Side-chain changes in a minibinder against Lactobacillus johnsonii pyrrolidone-carboxylate peptidase

This site on pyrrolidone-carboxylate peptidase from Lactobacillus johnsonii sets hydrophobic strand residues among loops rich in glycine and in polar and charged side chains. A binder has to cover the nonpolar surface while compensating nearby polar groups for the water it displaces.

Target sequence: MKILVTGFDPFGGDKINPAIEAVKRLPAEINGAEIIKLEIPTVFNKSAEVVKKAIEKEKPDYVLNVGQAGGRFGLTPERVAININDGRIPDNEGYQPLGEPIHEDGETAYFTQLPIKAEAKAIRDAGLPASVSNTAGTYVCNHIMYQVQYMRDKEFPNIKAGFIHIPFLPEQVVNRPNTPSMALGDIVKGLTAALSAIVERDGKGDIKAVEGANH

Starting binder, 87 residues: MSKLGIDVDKDDEEEILEKVLEFIKNNKKNIEKLFKLYFFLIYQEFGDYDGDPYYTYEYFDYSEFGLDIDKKYTAKEILEKMEEAAQ

Folding the sequences together gives this model.
Amino acid sequence: MKILVTGFDPFGGDKINPAIEAVKRLPAEINGAEIIKLEIPTVFNKSAEVVKKAIEKEKPDYVLNVGQAGGRFGLTPERVAININDGRIPDNEGYQPLGEPIHEDGETAYFTQLPIKAEAKAIRDAGLPASVSNTAGTYVCNHIMYQVQYMRDKEFPNIKAGFIHIPFLPEQVVNRPNTPSMALGDIVKGLTAALSAIVERDGKGDIKAVEGANH
Amino acid sequence: MSKLGIDVDKDDEEEILEKVLEFIKNNKKNIEKLFKLYFFLIYQEFGDYDGDPYYTYEYFDYSEFGLDIDKKYTAKEILEKMEEAAQ
């Protein structure tokens, strides 16, 4: 079994992106699965081209994209990607889509094939906060999740794919009071637990659990 | 109960999400408006973040729907706005 795991490069004036830093630190093998690590550009469409080439080359069984979502308290497996690019800021190459479809012929939304409830439970069992998220936003993170689902729908129907968001590192928020963070080592531990759960649930589907918010 | 077939008192979050996204799929001519309301619903009722460095909920202007970003609304009220936006 092969799992392609991707992380975004630095963006927005930040010197680091914890997504690629965490991915680089993953074990080469998790629960018997080979982990193929890939850095992807924080660039609409180009990120998808890089991932597609890696899928063609490595022929993975699973794809897990990793990105940072500042303000979250834990690791958040994503349930759904939606067919909209709407960037509040430009990407690393200056492109800023403002309410455009990702693919005109794509589905309005694609749900993950990953066992996101099992992922969240495994992260929590490892002692770290986690919950299932119902939106990956409208920027590069939602974009790549949607693009991989679109590739799956059109060209690679046998892969299973999804996304997980990670919080800020403490060093990113030392001057931002009341802002949640998680140490990089703990993020790696949480991602390792999530990947182990993906392997364990292969061929079994997801677990049943209460993962939504009740506000 | 809304015309979307959603019972906000009985349906769980996953069921509500699936029904809302199916409604949006069936109303593609209004897709951008409906996704703005989808983000409003997710943030207001599910307490979720939008998953990027800028909160999508705060980015969109909701005045076109008669919604005030600084006020709290029920899921039923937001779903009614979605039905109106699809007409």

Structures and outcomes alike are computed rather than measured, with each effect drawn from a comparison of predicted interfaces. Every change is made in the binder, and each variant is compared with its parent, the best design at that point.

1. What p.Lys25Asp produces is essentially unaltered predicted binding. In the binder's first helix, Lys25 forms a salt bridge with target Glu107. Aspartate puts a like charge there instead, but also hydrogen-bonds to and rests against target Thr108, which may offset the loss. The parent is retained.

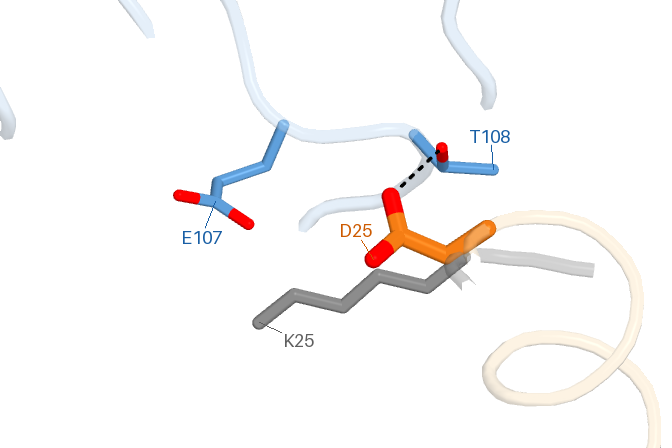
Binder change p.Lys25Asp beside target Glu107 and Thr108, with the old side chain gray, the new one orange and target residues blue. These views use one predicted model apiece and draw its polar contacts as dashes; only those that persist from model to model count as bonds in the text.

2. If we introduce p.Gly47Leu, we see looser predicted binding. Loop residue Gly47 grazes target His215, and leucine only grazes target Ala213. The binder shifts, losing the backbone hydrogen bond from its Tyr49 to target Arg72. The loop may need glycine's conformational freedom, and Gly47 stays.

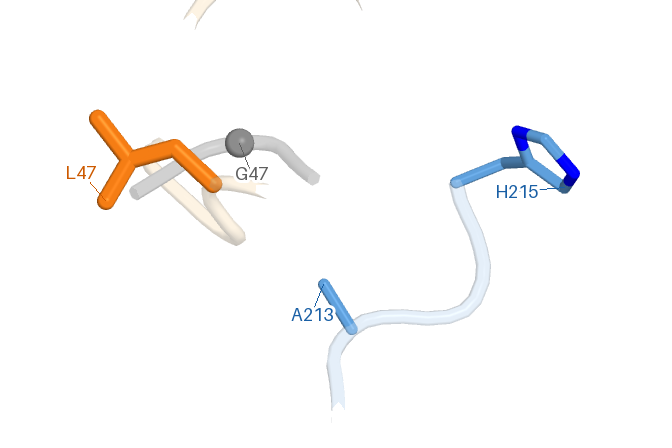
Change p.Gly47Leu with target Ala213 and His215.

3. Versus the parent, p.Phe39Tyr/p.Phe60Asn is predicted to be the weaker binder. In the second helix, Phe39 lies against target Ile82, Thr135, Gly137 and Thr138, whereas tyrosine keeps only Thr135. In the loop, Asn60 hardly reaches target Asp86, which Phe60 covered. Both changes reduce packing, so neither can be singled out, and both are dropped.

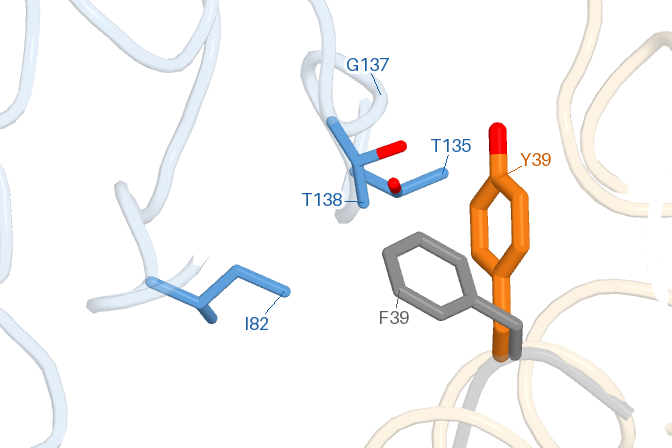
Change p.Phe39Tyr with target Ile82, Thr135, Gly137 and Thr138.

4. What p.Tyr38Phe/p.Tyr49Leu yields in the model is about the same binding. Without its hydroxyl, helix residue 38 loses the hydrogen bond to the backbone of target Asn134, while loop residue 49 lets go of target Arg72. The binder shifts and its Phe46 backbone bonds to Asn134, possibly compensating. The parent stands.

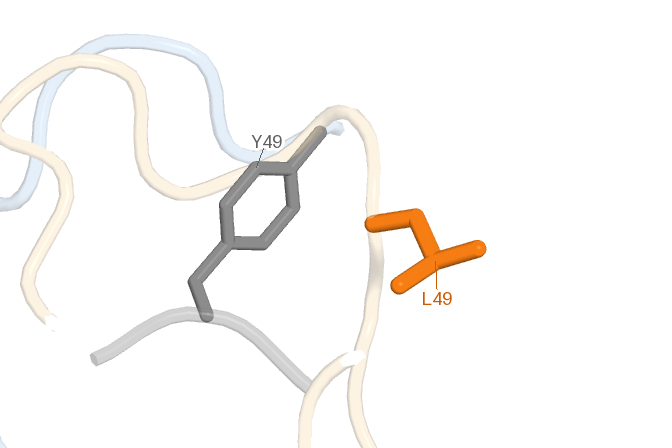
Change p.Tyr49Leu, with the old binder laid onto the new pose and no target residue near enough to draw.

5. With p.Asp50His/p.Gly51Phe, predicted binding holds steady. Both original loop residues only skim the target. His50 packs against and hydrogen-bonds to target Gly71 and Arg72, and Phe51 meets target Arg176. However, the binder moves and its Phe35 and Phe39 lose some packing, suggesting that the loop gains at the second helix's expense. Neither change is kept.

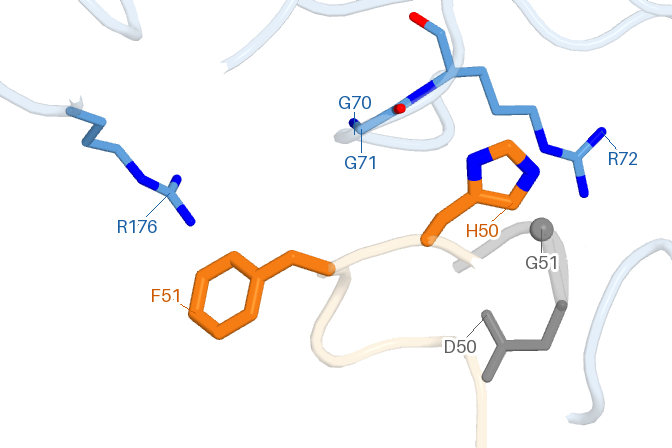
Changes p.Asp50His/p.Gly51Phe with target Gly70, Gly71, Arg72 and Arg176, the old binder laid onto the new pose.

6. Against the parent, p.Tyr55Trp/p.Tyr59Met is expected to bind more weakly. The larger Trp55 reaches target Ala69, Ala136 and Gly137 and bonds to the Gly70 backbone. Met59, also in the loop, gives up tyrosine's hydrogen bond to target Asp86 and its packing against Asp86 and Arg88. That loss, or the accompanying shift of the binder, may outweigh the gains. The parent remains.

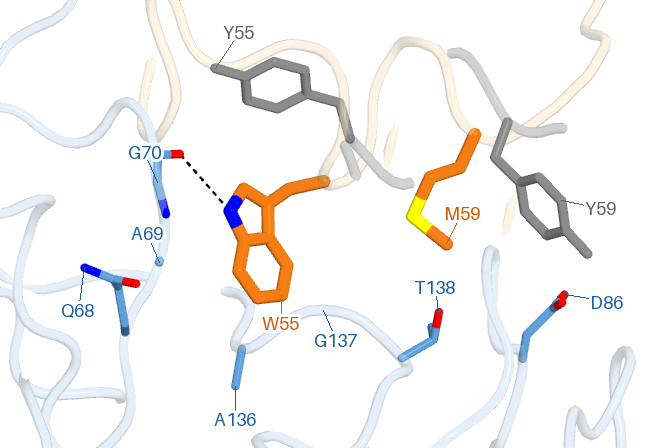
Changes p.Tyr55Trp/p.Tyr59Met with target Gln68, Ala69, Gly70, Asp86, Ala136, Gly137 and Thr138.

7. What p.Glu14Trp/p.Phe35Met produces is far weaker predicted binding. In the parent, Glu14 of the first helix forms salt bridges with target Arg79 and Lys117, and Phe35 of the second covers target Ile82, Ile84 and Thr108. The variant cannot be placed reliably, so its contacts are unknown. Losing the charge, the ring or both plausibly removes an anchor, and the pair is rejected.

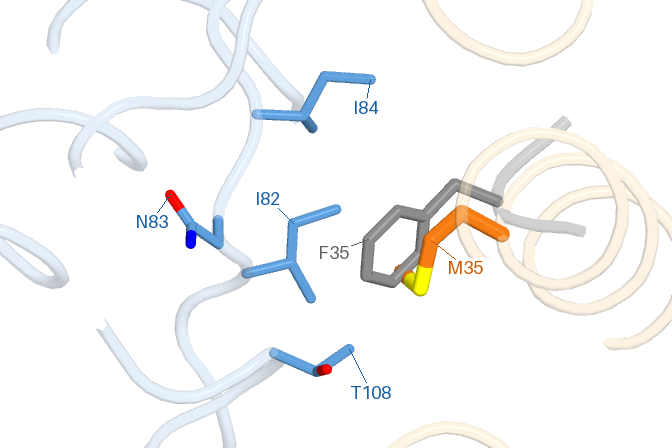
Change p.Phe35Met with target Ile82, Asn83, Ile84 and Thr108.

8. If we introduce p.Tyr49Ser/p.Asp50Thr, modelled binding stays level. Ser49 loses the ring's packing against target Arg72 but preserves the backbone hydrogen bond, which requires no ring. Thr50 adds a bond to the backbone of target Gly70. Small polar residues appear acceptable in this part of the loop, but the parent is kept.

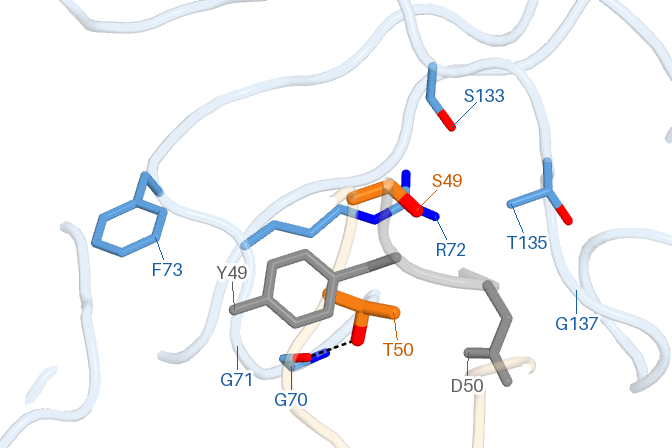
Changes p.Tyr49Ser/p.Asp50Thr with target Gly70, Gly71, Arg72, Phe73, Ser133, Thr135 and Gly137.

9. Versus the parent, p.Tyr49Glu is predicted to be about as good a binder. Glutamate could in principle pair with target Arg72, yet in the shifted complex it only brushes that residue. Tyrosine's packing and backbone bond both disappear, suggesting that they are replaceable. The change is not carried forward.

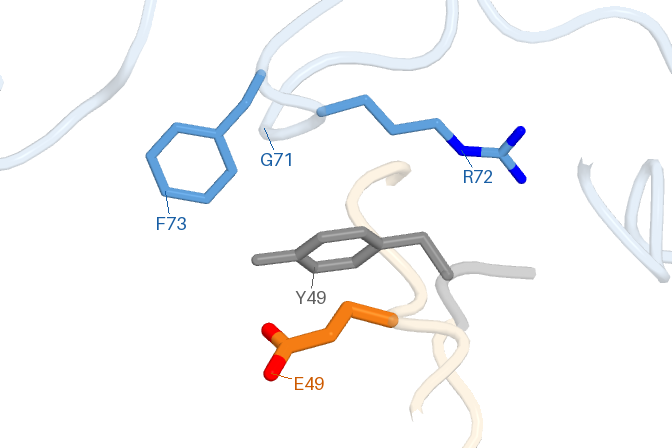
Change p.Tyr49Glu with target Gly71, Arg72 and Phe73.

10. What p.Asp52Val gives is weaker computed binding. This loop position moves from target Tyr139 to target Gly71, and as the binder shifts, its Phe39 leaves target Thr135 and Gly137. A branched, nonpolar side chain may favor a less suitable loop shape. Asp52 is retained.

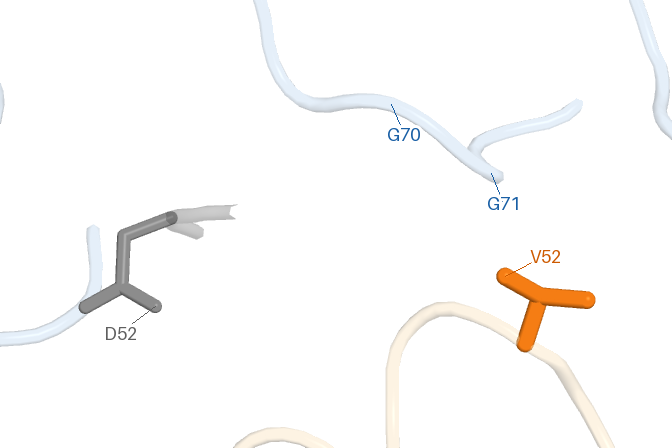
Change p.Asp52Val with target Gly70 and Gly71, the old binder laid onto the new pose.

11. On introducing p.Asp50Gly, we see steady predicted binding. Like aspartate, glycine makes only glancing contact with target Arg72, Thr135 and Gly137, so this loop side chain probably contributes little. The parent continues.

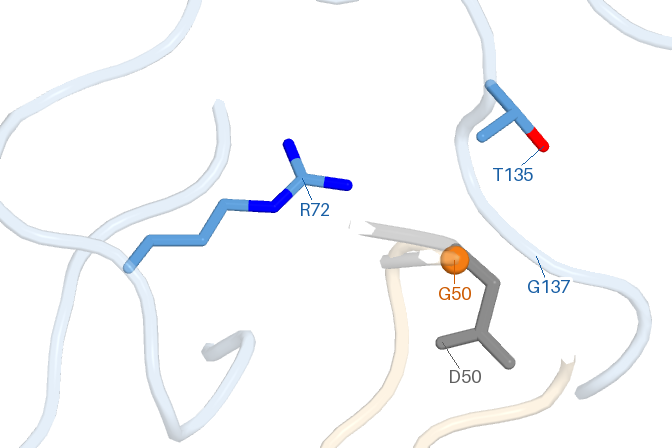
Change p.Asp50Gly with target Arg72, Thr135 and Gly137.

12. Compared with the parent, p.Glu32Lys/p.Asp50Tyr is expected to bind about equally well. In the second helix, Lys32 removes a negative charge near target Asp86, stays against target Gly99 and bonds to the Leu98 backbone. Tyr50 meets target Gly71 and makes a backbone bond to Arg72. Binder Glu13 and Glu14 lose contacts, perhaps cancelling these gains, and the parent stays.

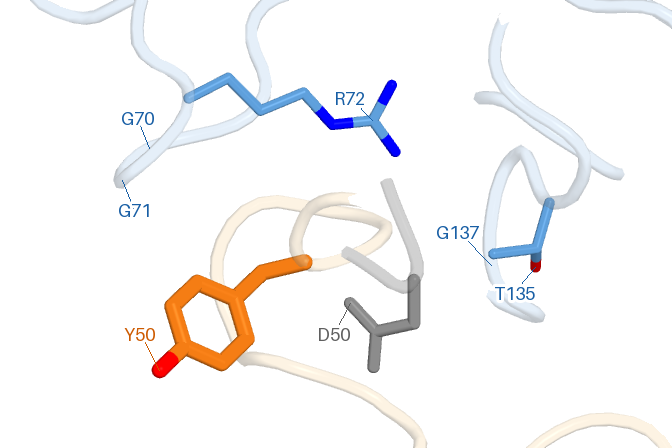
Change p.Asp50Tyr with target Gly70, Gly71, Arg72, Thr135 and Gly137.

13. What p.Glu18Arg produces is tighter predicted binding. Both side chains extend from the first helix to lie against target Phe111, so the contacts alone do not explain the gain. Arginine's flat, positive guanidinium group may suit an aromatic ring better than a carboxylate does. Elsewhere, binder Tyr38 gains packing against target Ile82. This variant becomes the parent.

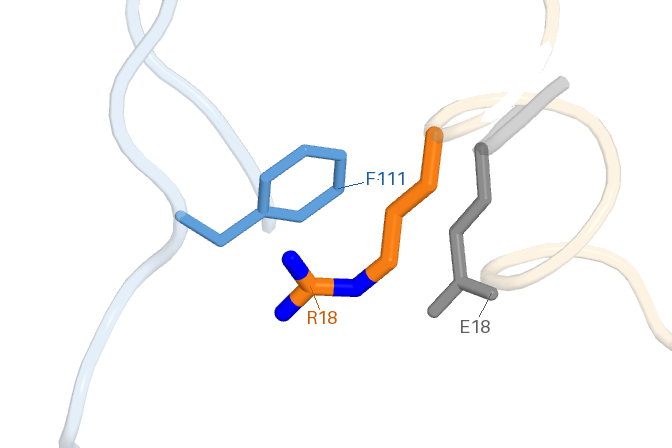
Change p.Glu18Arg with target Phe111.

14. If we introduce p.Ile31Glu/p.Phe60Tyr, modelled binding tightens. Ile31, in the second helix, has no persistent target contact, and glutamate only grazes target Thr108. Phe60 scarcely reaches target Asp86 in this parent, whereas tyrosine hydrogen-bonds to it. A hydroxyl donating to a carboxylate is a plausible cause, although the binder also shifts and neither change is tested alone. Both are carried forward.

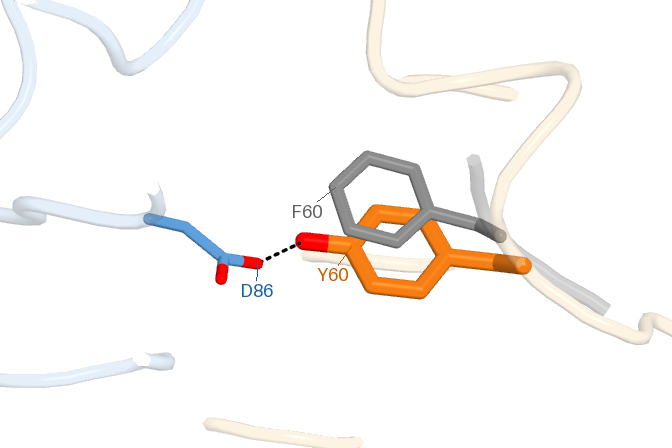
Change p.Phe60Tyr with target Asp86.

15. Versus the new parent, p.Phe39Asn/p.Tyr54Trp is predicted to be a comparable binder. Asn39 trades packing against target Ile82 and Thr138 for a hydrogen bond to Thr135. As the binder shifts, loop residue 54 leaves target Tyr139 for Phe168, Val173, Arg176 and Thr179. The broad indole may make up for the ring lost from the helix. Neither change is adopted.

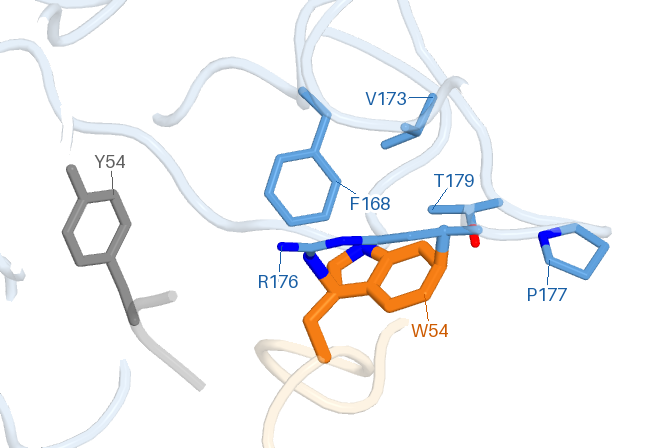
Change p.Tyr54Trp with target Phe168, Val173, Arg176, Pro177 and Thr179, the old binder laid onto the new pose.

16. What p.Glu45Asp/p.Lys71Ala yields is essentially unchanged predicted binding. Unlike Glu45, Asp45 in the second helix touches target His215 and bonds to it through the backbone. That residue ends the target chain and may be too mobile to offer much. Binder loop position 71 has no lasting target contact in either form, and the parent is kept.

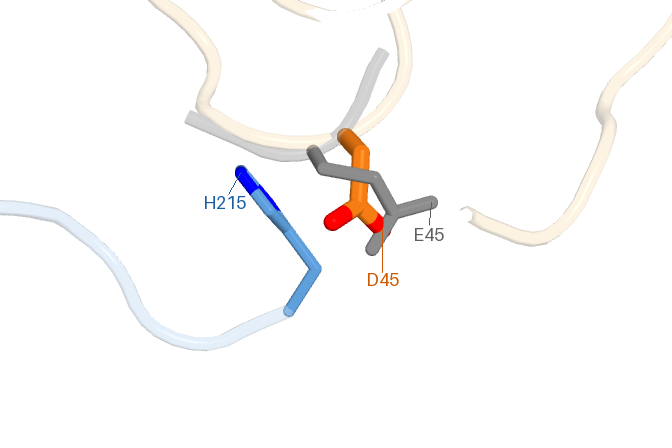
Change p.Glu45Asp with target His215.

17. With p.Tyr49Gln/p.Asp52Asn, computed binding remains steady. Gln49 keeps the backbone bond to target Arg72 and adds packing there. Asn52 loses a salt bridge to target Arg176 and a backbone bond to Gly70, but settles against target Ala69, Gly70 and Phe168. Taken with the valine result, this suggests that shape or polarity matters more than charge at position 52. The parent stands.

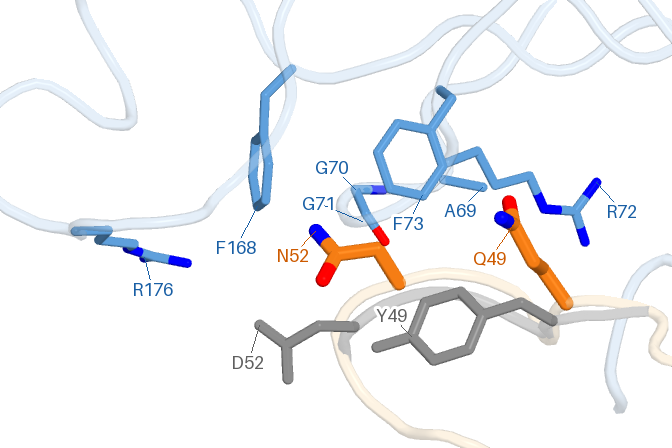
Changes p.Tyr49Gln/p.Asp52Asn with target Ala69, Gly70, Gly71, Arg72, Phe73, Phe168 and Arg176.

18. Versus the parent, p.Leu17Ile/p.Glu32Arg is predicted to be the stronger binder. In the first helix, Ile17 keeps leucine's contacts with target Phe111 and Asn134. Arg32 reaches target Gly99, whereas this parent's Glu32 has no stable contact. Binder Glu14 also gains a salt bridge to target Lys117, and binder Leu21 meets target Val80. The first helix may be better seated, but credit cannot be assigned to either change. Both are kept.

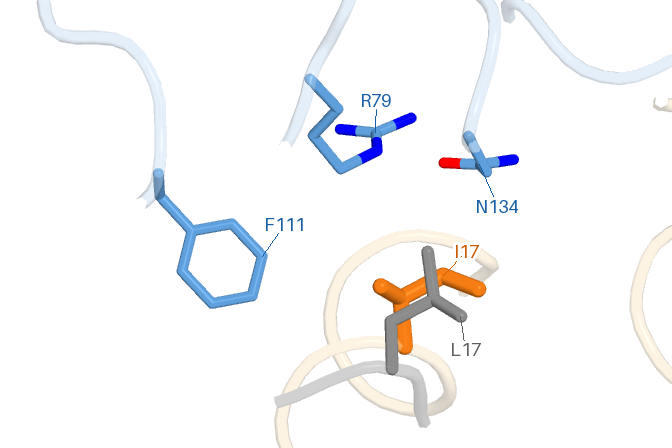
Change p.Leu17Ile with target Arg79, Phe111 and Asn134.

The best design overall is variant 18, which carries p.Leu17Ile/p.Glu18Arg/p.Ile31Glu/p.Glu32Arg/p.Phe60Tyr. It is predicted to bind far better than the starting binder, and its interface is modelled with confidence.

Final sequence: MSKLGIDVDKDDEEEIIRKVLEFIKNNKKNERKLFKLYFFLIYQEFGDYDGDPYYTYEYYDYSEFGLDIDKKYTAKEILEKMEEAAQ

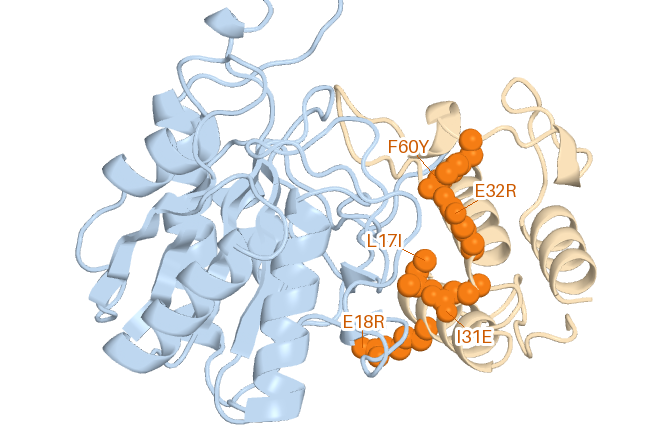
The whole final complex, with the target pale blue, the binder pale orange and side chains that differ from the start as orange spheres.

The predictions favor a binder that covers the target's strands with hydrophobic side chains and surrounds them with matched polar groups. On the first helix, aliphatic Ile17 and Leu21 lie against target Phe111, and arginine is preferred to glutamate at position 18, the only gain traced to a single change. Acidic Glu14 pairs with target Arg79 and Lys117. On the second helix, aromatic Phe35 covers target Ile82 and Ile84, with binder Phe39 and Ile42 extending the surface toward target Thr135. Tyr60, bonded to target Asp86, is favored together with Glu31, as is Arg32 together with Ile17.

In the binder's loop, the predictions favor glycine at position 47 and a small polar residue at 52, while positions 49 and 50 accept varied side chains without net benefit. They argue against leucine at 47, valine at 52, the pairs p.Phe39Tyr/p.Phe60Asn and p.Tyr55Trp/p.Tyr59Met, and above all p.Glu14Trp/p.Phe35Met. Extra loop contacts alone are a poor guide to predicted affinity, since they often come with losses along the helices.